# An antibody Fv against a DUF4258 protein

The target is a DUF4258 domain-containing protein from Pseudonocardiaceae, possibly just one domain of it.

Target sequence: MYSVVTDSEVVSQLKALPADALRSYDDAVLVLELAPWNGRSYNDEKPDCSMRELVFDNGFGTITYLILEDQREVHVLVVQWLG

Starting design: VH: QVQLTESGPGLVAPSQSLSITCTVSGFSLTDYAVHWVRQPPGKGLEWLVVINTGGSASYNSALKSRLSISKDNSKSQVFLKMNSLQTDDTAMYYCARWFTMDYWGQGTTLTVSS VL: DIELTQSPATLSVTPGDSVSLSCRASQSLLKELHWYQQKSHESPRLLIKYASILESGIPSRFSGSGSGTDFTLSINSVETEDFGMYFCQQNPKLPLTFGGGTKLEIK

Predicted complex (target, then binder):
């Protein structure tokens, strides 16, 4: 399992989400803890890139994160929500 | 080889309705959101609408009553419909990919002339 | 709506000069600000995402900084291909909005 580390600026973004979107975000965090390499590569031309993206909230949201494999950490860098 | 290509009628009379099409390649519409953005001649950029991976949309509230967006994932096409055209809708219309608008089409010009 | 104010409106420089372009937001964006280049008769091109992350394929002479309400795009040693319009764009609030642009032109 990976430890998920969330930047303080991202915490502020999460507080602005409606409850349903935040629940969907929490489900996506479980994917990051268990299988962070399942997210899409941030760079389409580099499929093994450690910077990755997951979609949440039926496509309204995205999480941009970095996998630090040696540390078993996932760093959430950006959350965007266009709902 | 990510490409977006806009197409439309070019010239339309006021009060008419039109559809503008964004045809995409190099990615799937089930994986990426697509925006429409317009730029009047010599002016800045105005965001219109986004359609997300699941087919739901968020509209610019100032234009929502006149816009609708849809897509056909199997044809790799996104459609913008715009009603009640006026001369100030004259602009270059672009589609752009993803939350960061990382790829843009070349645009299609719409001229609304009485 | 979030208003983005870009300054200066026009910046006249000689190739080799280093420049900074400003974007100021009417409310905090944290780091959710993107920069685009638009050359004459071309579509916009993403340069910098999330205030400071260089897009793949963009020359390293471009950099971005800032957070909150004040953001800067910097070009180290301007090249002839860099002349054109530069726009900032905000995200997190709908409607997404763009700045009015800064024109970078040859002196």
């Amino acid at each position: 399992m990976y430890s998920v580390v969330t930047d303080s600026e991202v915490v502020s973004q999460l507080k602005a989400l409606p409850a349903d979107a935040l629940r969907s975000y929490d489900d996506a965090v479980l994917v990051l803890e268990l299988a962070p390499w399942n997210g899409r590569s941030y760079n389409d031309e580099k499929p093994d890139c450690s910077m990755r993206e997951l979609v949440f909230d039926n496509g309204f949201g995205t999480i941009t994160y970095l996998i630090l494999e040696d540390q078993r950490e996932v760093h959430v860098l950006v959350v965007q929500w266009l709902g | 080889q990510v490409q977006l290509t806009e197409s439309g009628p070019g010239l339309v009379a006021p009060s008419q309705s039109l559809s503008i099409t964004c045809t995409v390649s190099g990615f799937s519409l089930t994986d990426y959101a697509v925006h429409w953005v317009r730029q009047p001649p010599g002016k800045g950029l105005e965001w219109l609408v986004v359609i997300n991976t699941g087919g739901s949309a968020s509209y610019n509230s100032a234009l929502k009553s006149r816009l609708s967006i849809s897509k056909d994932n199997s044809k790799s096409q996104v459609f913008l419909k715009m009603n009640s055209l006026q001369t100030d809708d004259t602009a270059m219309y672009y589609c752009a990919r993803w939350f960061t608008m990382d790829y843009w089409g070349q645009g299609t010009t719409l001229t609304v002339s009485s | 709506d979030i208003e983005l104010t870009q300054s200066p409106a026009t910046l006249s420089v000689t190739p080799g000069d280093s420049v900074s372009l400003s974007c100021r937001a009417s409310q905090s964006l944290l780091k959710e600000l993107h920069w685009y280049q638009q050359k004459s008769h071309e579509s916009p091109r993403l340069l910098i995402k999330y205030a400071s992350i260089l897009e793949s394929g963009i020359p390293s002479r471009f950099s971005g900084s800032g957070s909150g309400t004040d953001f800067t795009l910097s070009i180290n040693s301007v090249e002839t291909e860099d002349f054109g319009m530069y726009f900032c764009q905000q995200n997190p609030k709908l409607p997404l909005t763009f700045g009015g642009g800064t024109k970078l032109e040859i002196k």

Every structure here is predicted, and every verdict on binding is computed from those structures rather than measured. Numbering is sequential along each chain. Residues marked heavy or light belong to the antibody.

At the start, heavy Trp98 and Phe99 of CDR-H3 lie across the target's strands, CDR-H2 meets the target's Asn58–Phe60 loop, and the light chain reaches target Gln13, Tyr42, Val78, Gln80 and Leu82. Each trial is compared with the reference, the best design so far.

## CDR-H3 and the surrounding loops

Trial 1. Light Glu32 hydrogen-bonds to target Gln13, while heavy Ala33 and light Leu54 make no steady contact. In what direction, if any, would heavy Ala33→Ile with light Glu32→Leu and Leu54→Arg move predicted binding?

Result: Upward, and this becomes the reference. Heavy Ile33 packs on target Gly59 and light Leu32 on target Val78 and Gln80, while light Arg54 stays clear. Added nonpolar packing may explain the gain, though no substitution is isolated.

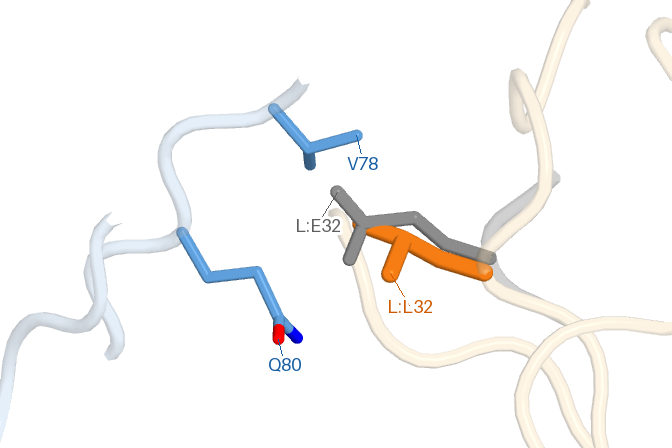
Light Glu32→Leu near target Val78 and Gln80, with the old binder laid onto the new pose (old side chain gray, new orange, target blue). Throughout, dashed lines are the polar contacts of just the one model drawn; the text follows the consensus of the predictions, so the two can differ.

Trial 2. Heavy Asn52 packs on target Asn58 and Phe60, heavy Thr53 hydrogen-bonds to target Asn58, and heavy Phe99 covers target Gly59–Thr62, Gln80 and Leu82. How does predicted binding shift, if at all, with heavy Asn52→Tyr, Thr53→Val and Phe99→Leu?

Result: It shifts far downward. No reliable complex emerges, so contacts cannot explain the loss. Crowding by tyrosine is one possibility.

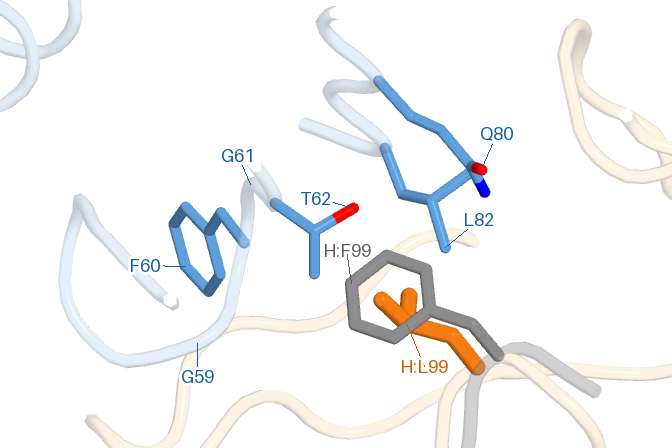
Heavy Phe99→Leu beside target Gly59–Thr62, Gln80 and Leu82.

Trial 3. Does heavy Phe99→Ser alone, removing the ring from that same patch, damage the interface?

Result: Yes, predicted binding suffers. Serine only grazes target Thr62, Gln80 and Leu82, and is probably too short to replace the ring's packing.

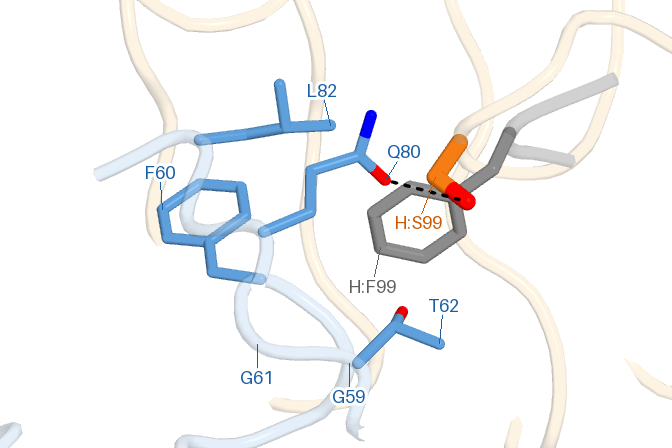
Heavy Phe99→Ser beside target Gly59–Thr62, Gln80 and Leu82.

Trial 4. Heavy Ser56 brushes target Phe60, and light Leu96 brushes target Leu82. Which way, if any, would heavy Ser56→Tyr and Phe99→Trp with light Leu96→Val move predicted binding?

Result: Sharply downward. The binder's placement becomes uncertain. The larger rings may not fit, but the cause is unresolved.

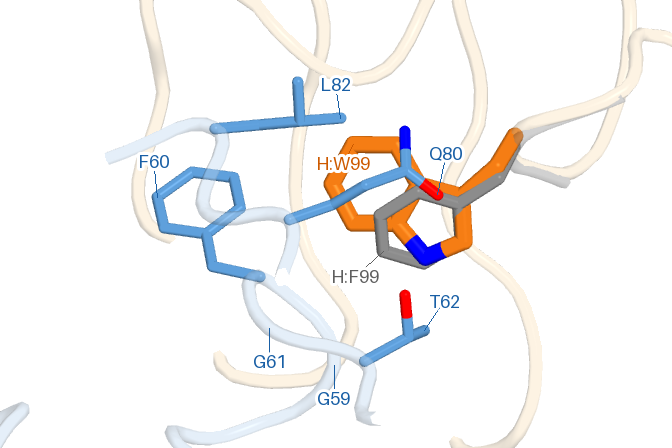
Heavy Phe99→Trp near target Gly59–Thr62, Gln80 and Leu82, with the variant laid onto the earlier pose.

Trial 5. Light Asn91 hydrogen-bonds to target Gln80, and heavy Thr53 and Phe99 sit as before. How does predicted binding shift, if at all, with heavy Thr53→Leu and Phe99→Asn plus light Asn91→Ser?

Result: It shifts upward, and all three are kept. Heavy Leu53 retains the backbone bond to target Asn58 and adds packing on target Gly59. Heavy Asn99 hydrogen-bonds to target Thr62 and, through its backbone, to target Gln80, which light Ser91 also bonds. An amide may reach polar partners that serine missed in trial 3, but the credit belongs to the set.

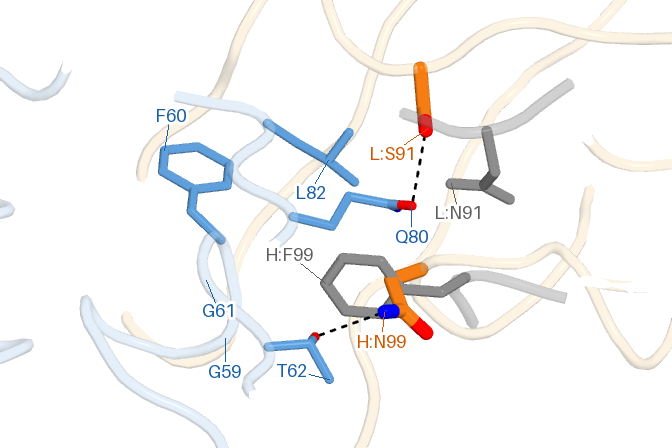
Heavy Phe99→Asn and light Asn91→Ser beside target Gly59–Thr62, Gln80 and Leu82.

## CDR-H2 and the central strands

Trial 6. Heavy Ser58 hydrogen-bonds to the backbone of target Leu82. Does heavy Ser58→Asn damage the interface?

Result: No, predicted binding benefits, and the substitution is carried forward. Asparagine keeps that bond and packs on target Phe60. Heavy Val50 also gains target Phe60, and light Leu94 gains target Gly83. The longer side chain seems to bridge neighbouring target loops.

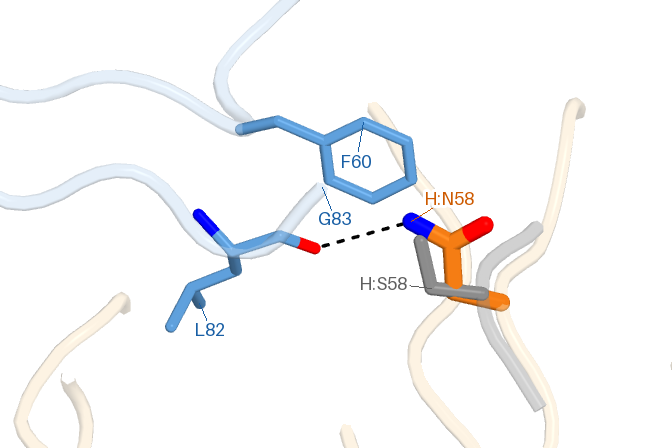
Heavy Ser58→Asn beside target Phe60, Leu82 and Gly83.

Trial 7. Heavy Asn99 bonds to target Thr62 and Gln80. Heavy Ser56 skims target Phe60, and light Leu32 skims target Gln13 and Val78–Gln80. In what direction, if any, would heavy Ser56→Asn and Asn99→Lys with light Leu32→Phe move predicted binding?

Result: Far downward. Heavy Lys99 forms a salt bridge with target Glu53 but loses the earlier hydrogen bonds. Light Phe32 packs on target Val78 and Gln80, yet light His34 loses its bond to that glutamine, and heavy Asn56 remains marginal. The salt bridge probably cannot repay the disrupted polar network.

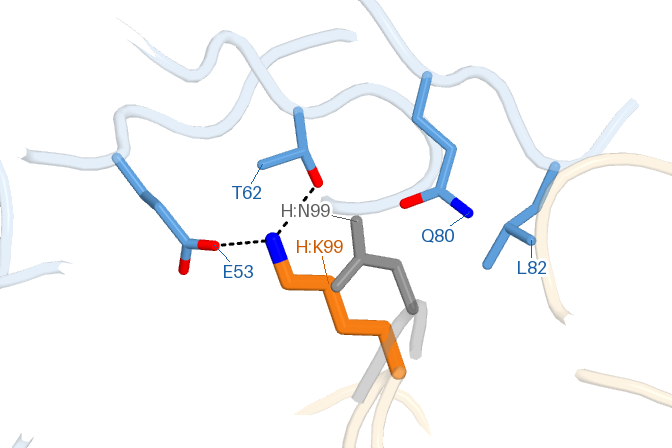
Heavy Asn99→Lys beside target Glu53, Thr62, Gln80 and Leu82.

Trial 8. Heavy Asn52 packs on target Asn58 and Phe60. How does predicted binding shift, if at all, with heavy Asn52→Gly?

Result: It shifts upward, giving a new reference. Glycine hardly touches the target, but heavy Ser56 and the backbone of heavy Gly54 now hydrogen-bond to target Asn58. Extra room or backbone freedom may let CDR-H2 settle against this loop.

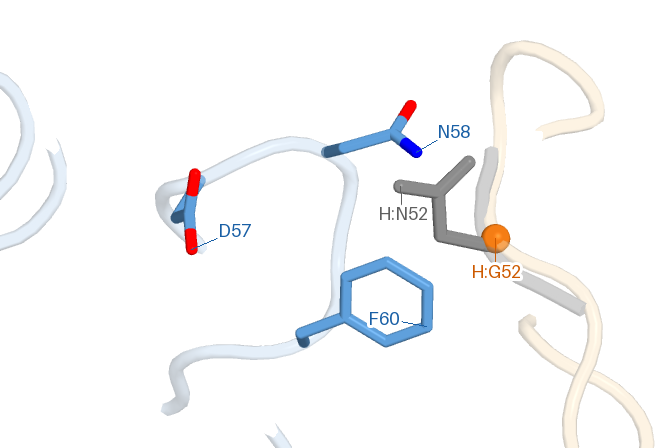
Heavy Asn52→Gly beside target Asp57, Asn58 and Phe60.

## Around target Arg40

Trial 9. Heavy Tyr32 packs on and hydrogen-bonds to target Arg40, heavy Ile51 grazes target Phe60, and light Leu94 packs on target Leu82 and Gly83. Do heavy Tyr32→Asp and Ile51→Asn with light Leu94→Gly damage the interface?

Result: Yes, predicted binding suffers badly. Heavy Asp32 trades the ring's packing for a salt bridge with target Arg40, and light Gly94 loses contact. Heavy Asn51 still grazes the target, though a polar residue there might unsettle CDR-H2. Lost packing plausibly outweighs the charge pair.

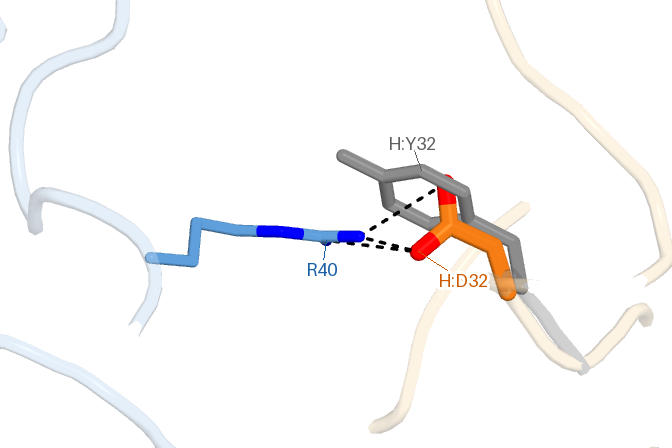
Heavy Tyr32→Asp beside target Arg40.

Trial 10. Heavy Trp98 packs on target Arg40, Glu53 and Val55. In what direction, if any, would heavy Trp98→Ser move predicted binding?

Result: Neither way; it stays about level, and the reference keeps tryptophan. Serine makes no steady contact and heavy Tyr32 loses its bond to target Arg40, but light Lys49 gains a salt bridge with target Glu53, which may compensate.

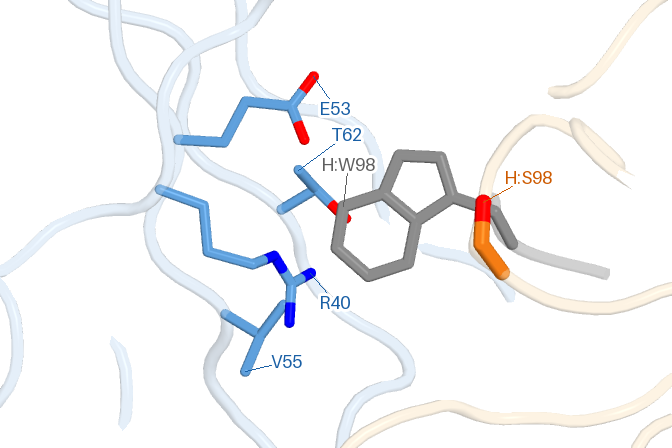
Heavy Trp98→Ser beside target Arg40, Glu53, Val55 and Thr62.

## The target's Asn58–Thr62 stretch

Trial 11. Heavy Val50 packs on target Phe60, heavy Gly52 lightly touches target Asn58 and Phe60, and light Leu96 packs on target Leu82. How does predicted binding shift, if at all, with heavy Val50→Ile and Gly52→Ala plus light Leu96→Lys?

Result: It falls steeply, leaving no dependable pose to inspect. A charge beside target Leu82 could be costly. Size alone is a weak explanation at heavy 52, where asparagine is tolerated.

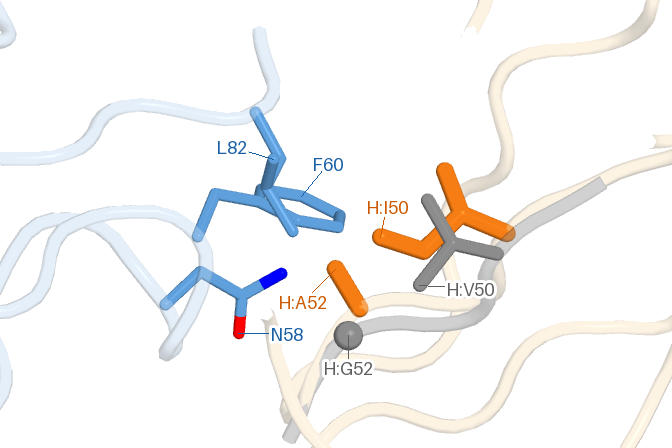
Heavy Gly52→Ala and Val50→Ile near target Asn58, Phe60 and Leu82, with the variant laid onto the earlier pose.

Trial 12. Heavy Gly54 bonds to target Asn58 through its backbone. Does heavy Gly54→Asp damage the interface?

Result: No, predicted binding improves, and aspartate joins the reference. It packs on and hydrogen-bonds to target Asn58, while heavy Ser56 gives up its own bond. A carboxylate is a good acceptor for an amide, which likely helps.

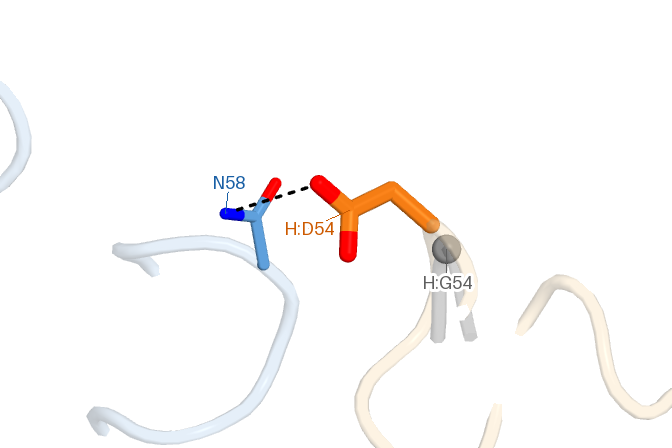
Heavy Gly54→Asp beside target Asn58.

Trial 13. Heavy Leu53 packs on target Asn58 and Gly59, and light His34 bonds to target Gln80. Heavy Asn99 by now also bonds to the backbone of target Gly59 and Phe60. Which way, if any, would heavy Leu53→Met and Asn99→Ser with light His34→Tyr move predicted binding?

Result: Downward. Heavy Met53 adds target Val55, and light Tyr34 keeps the bond to target Gln80. Heavy Ser99 bonds to target Thr62 and Gln80 but misses the loop backbone. Its short reach is a plausible cause, echoing trial 3.

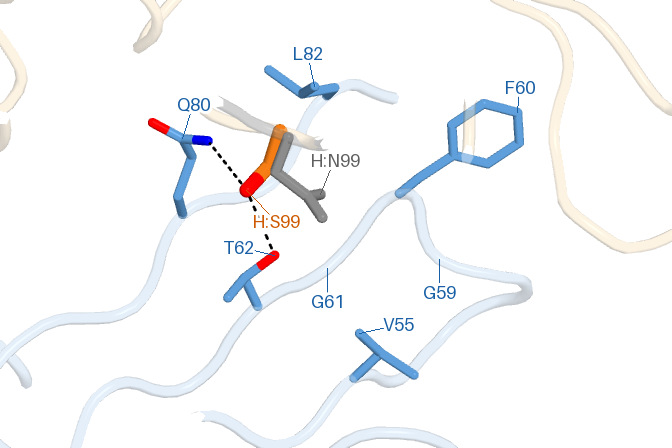
Heavy Asn99→Ser beside target Val55, Gly59–Thr62, Gln80 and Leu82.

Trial 14. Heavy Ser56 brushes target Asn58 and Phe60, light Leu30 packs on target Gln13, and heavy Asn99 holds the same bonds. How does predicted binding shift, if at all, with heavy Ser56→Thr and Asn99→His plus light Leu30→Ile?

Result: It shifts downward. Heavy Thr56 stays peripheral, and light Ile30 adds target Glu9. Heavy His99 keeps the bond to target Gly59 but loses those to target Phe60, Thr62 and Gln80. The ring may be unable to match the amide's geometry.

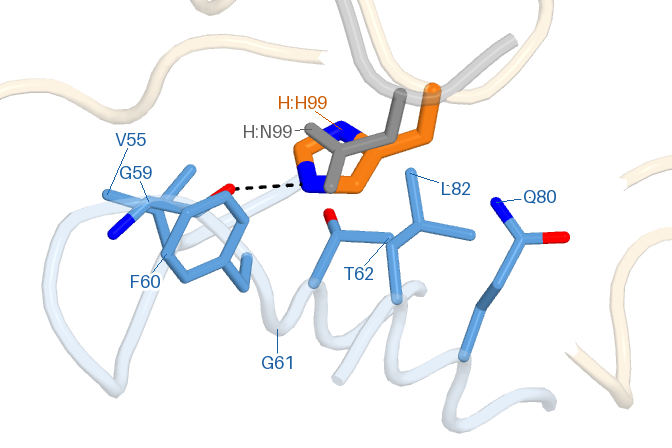
Heavy Asn99→His beside target Val55, Gly59–Thr62, Gln80 and Leu82.

Trial 15. Heavy Asp54 packs on and hydrogen-bonds to target Asn58. Does heavy Asp54→Leu damage the interface?

Result: Yes, predicted binding suffers. Leucine still packs there but can bond only through its backbone, as glycine did. This suggests that aspartate's polar tip matters more than its bulk.

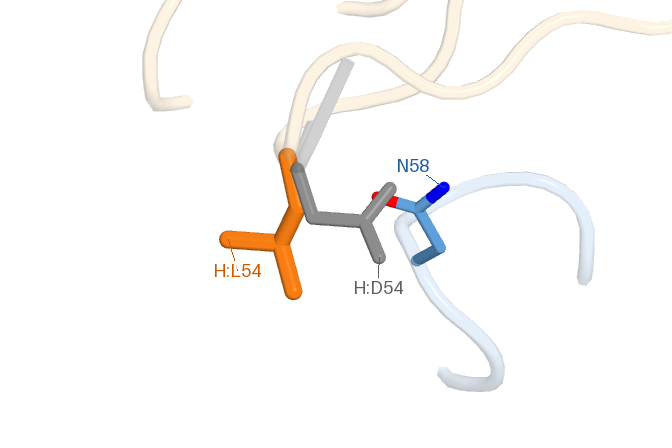
Heavy Asp54→Leu beside target Asn58.

## The whole interface

The best design comes from trial 12, with a confidently modelled interface and far better predicted binding than the start. It carries heavy Ala33→Ile, Asn52→Gly, Thr53→Leu, Gly54→Asp, Ser58→Asn and Phe99→Asn, with light Glu32→Leu, Leu54→Arg and Asn91→Ser.

Final design: VH: QVQLTESGPGLVAPSQSLSITCTVSGFSLTDYIVHWVRQPPGKGLEWLVVIGLDGSANYNSALKSRLSISKDNSKSQVFLKMNSLQTDDTAMYYCARWNTMDYWGQGTTLTVSS VL: DIELTQSPATLSVTPGDSVSLSCRASQSLLKLLHWYQQKSHESPRLLIKYASIRESGIPSRFSGSGSGTDFTLSINSVETEDFGMYFCQQSPKLPLTFGGGTKLEIK

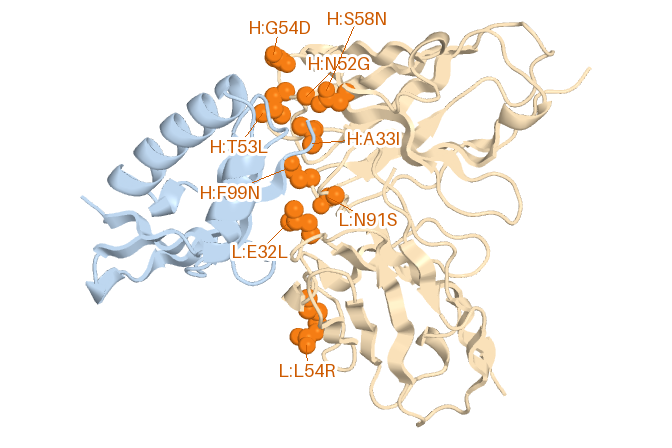
The final complex, with the target pale blue, the binder pale orange and side chains that differ from the start as orange spheres.

The predictions favor a polar centre flanked by nonpolar packing. Heavy Asn99 bonds to target Thr62 and the nearby loop backbone, while light His34 and Ser91 engage target Gln80. Around them, heavy Ile33 and Leu53 cover target Gly59, heavy Val50 meets target Phe60, and light Leu94 and Leu96 pack on target Leu82.

The clearest evidence, from single substitutions, lies in CDR-H2: glycine at heavy 52, an acceptor such as aspartate at heavy 54, and asparagine at heavy 58. Heavy Trp98 appears replaceable despite its broad contacts.

The predictions argue against serine at heavy 99 and leucine at heavy 54. More tentatively, since the evidence comes from combined substitutions, they disfavor bulkier or charged replacements for heavy Asn99, large rings in CDR-H2, removing the leucines beside target Leu82, and giving up packing or hydrogen bonds for a salt bridge.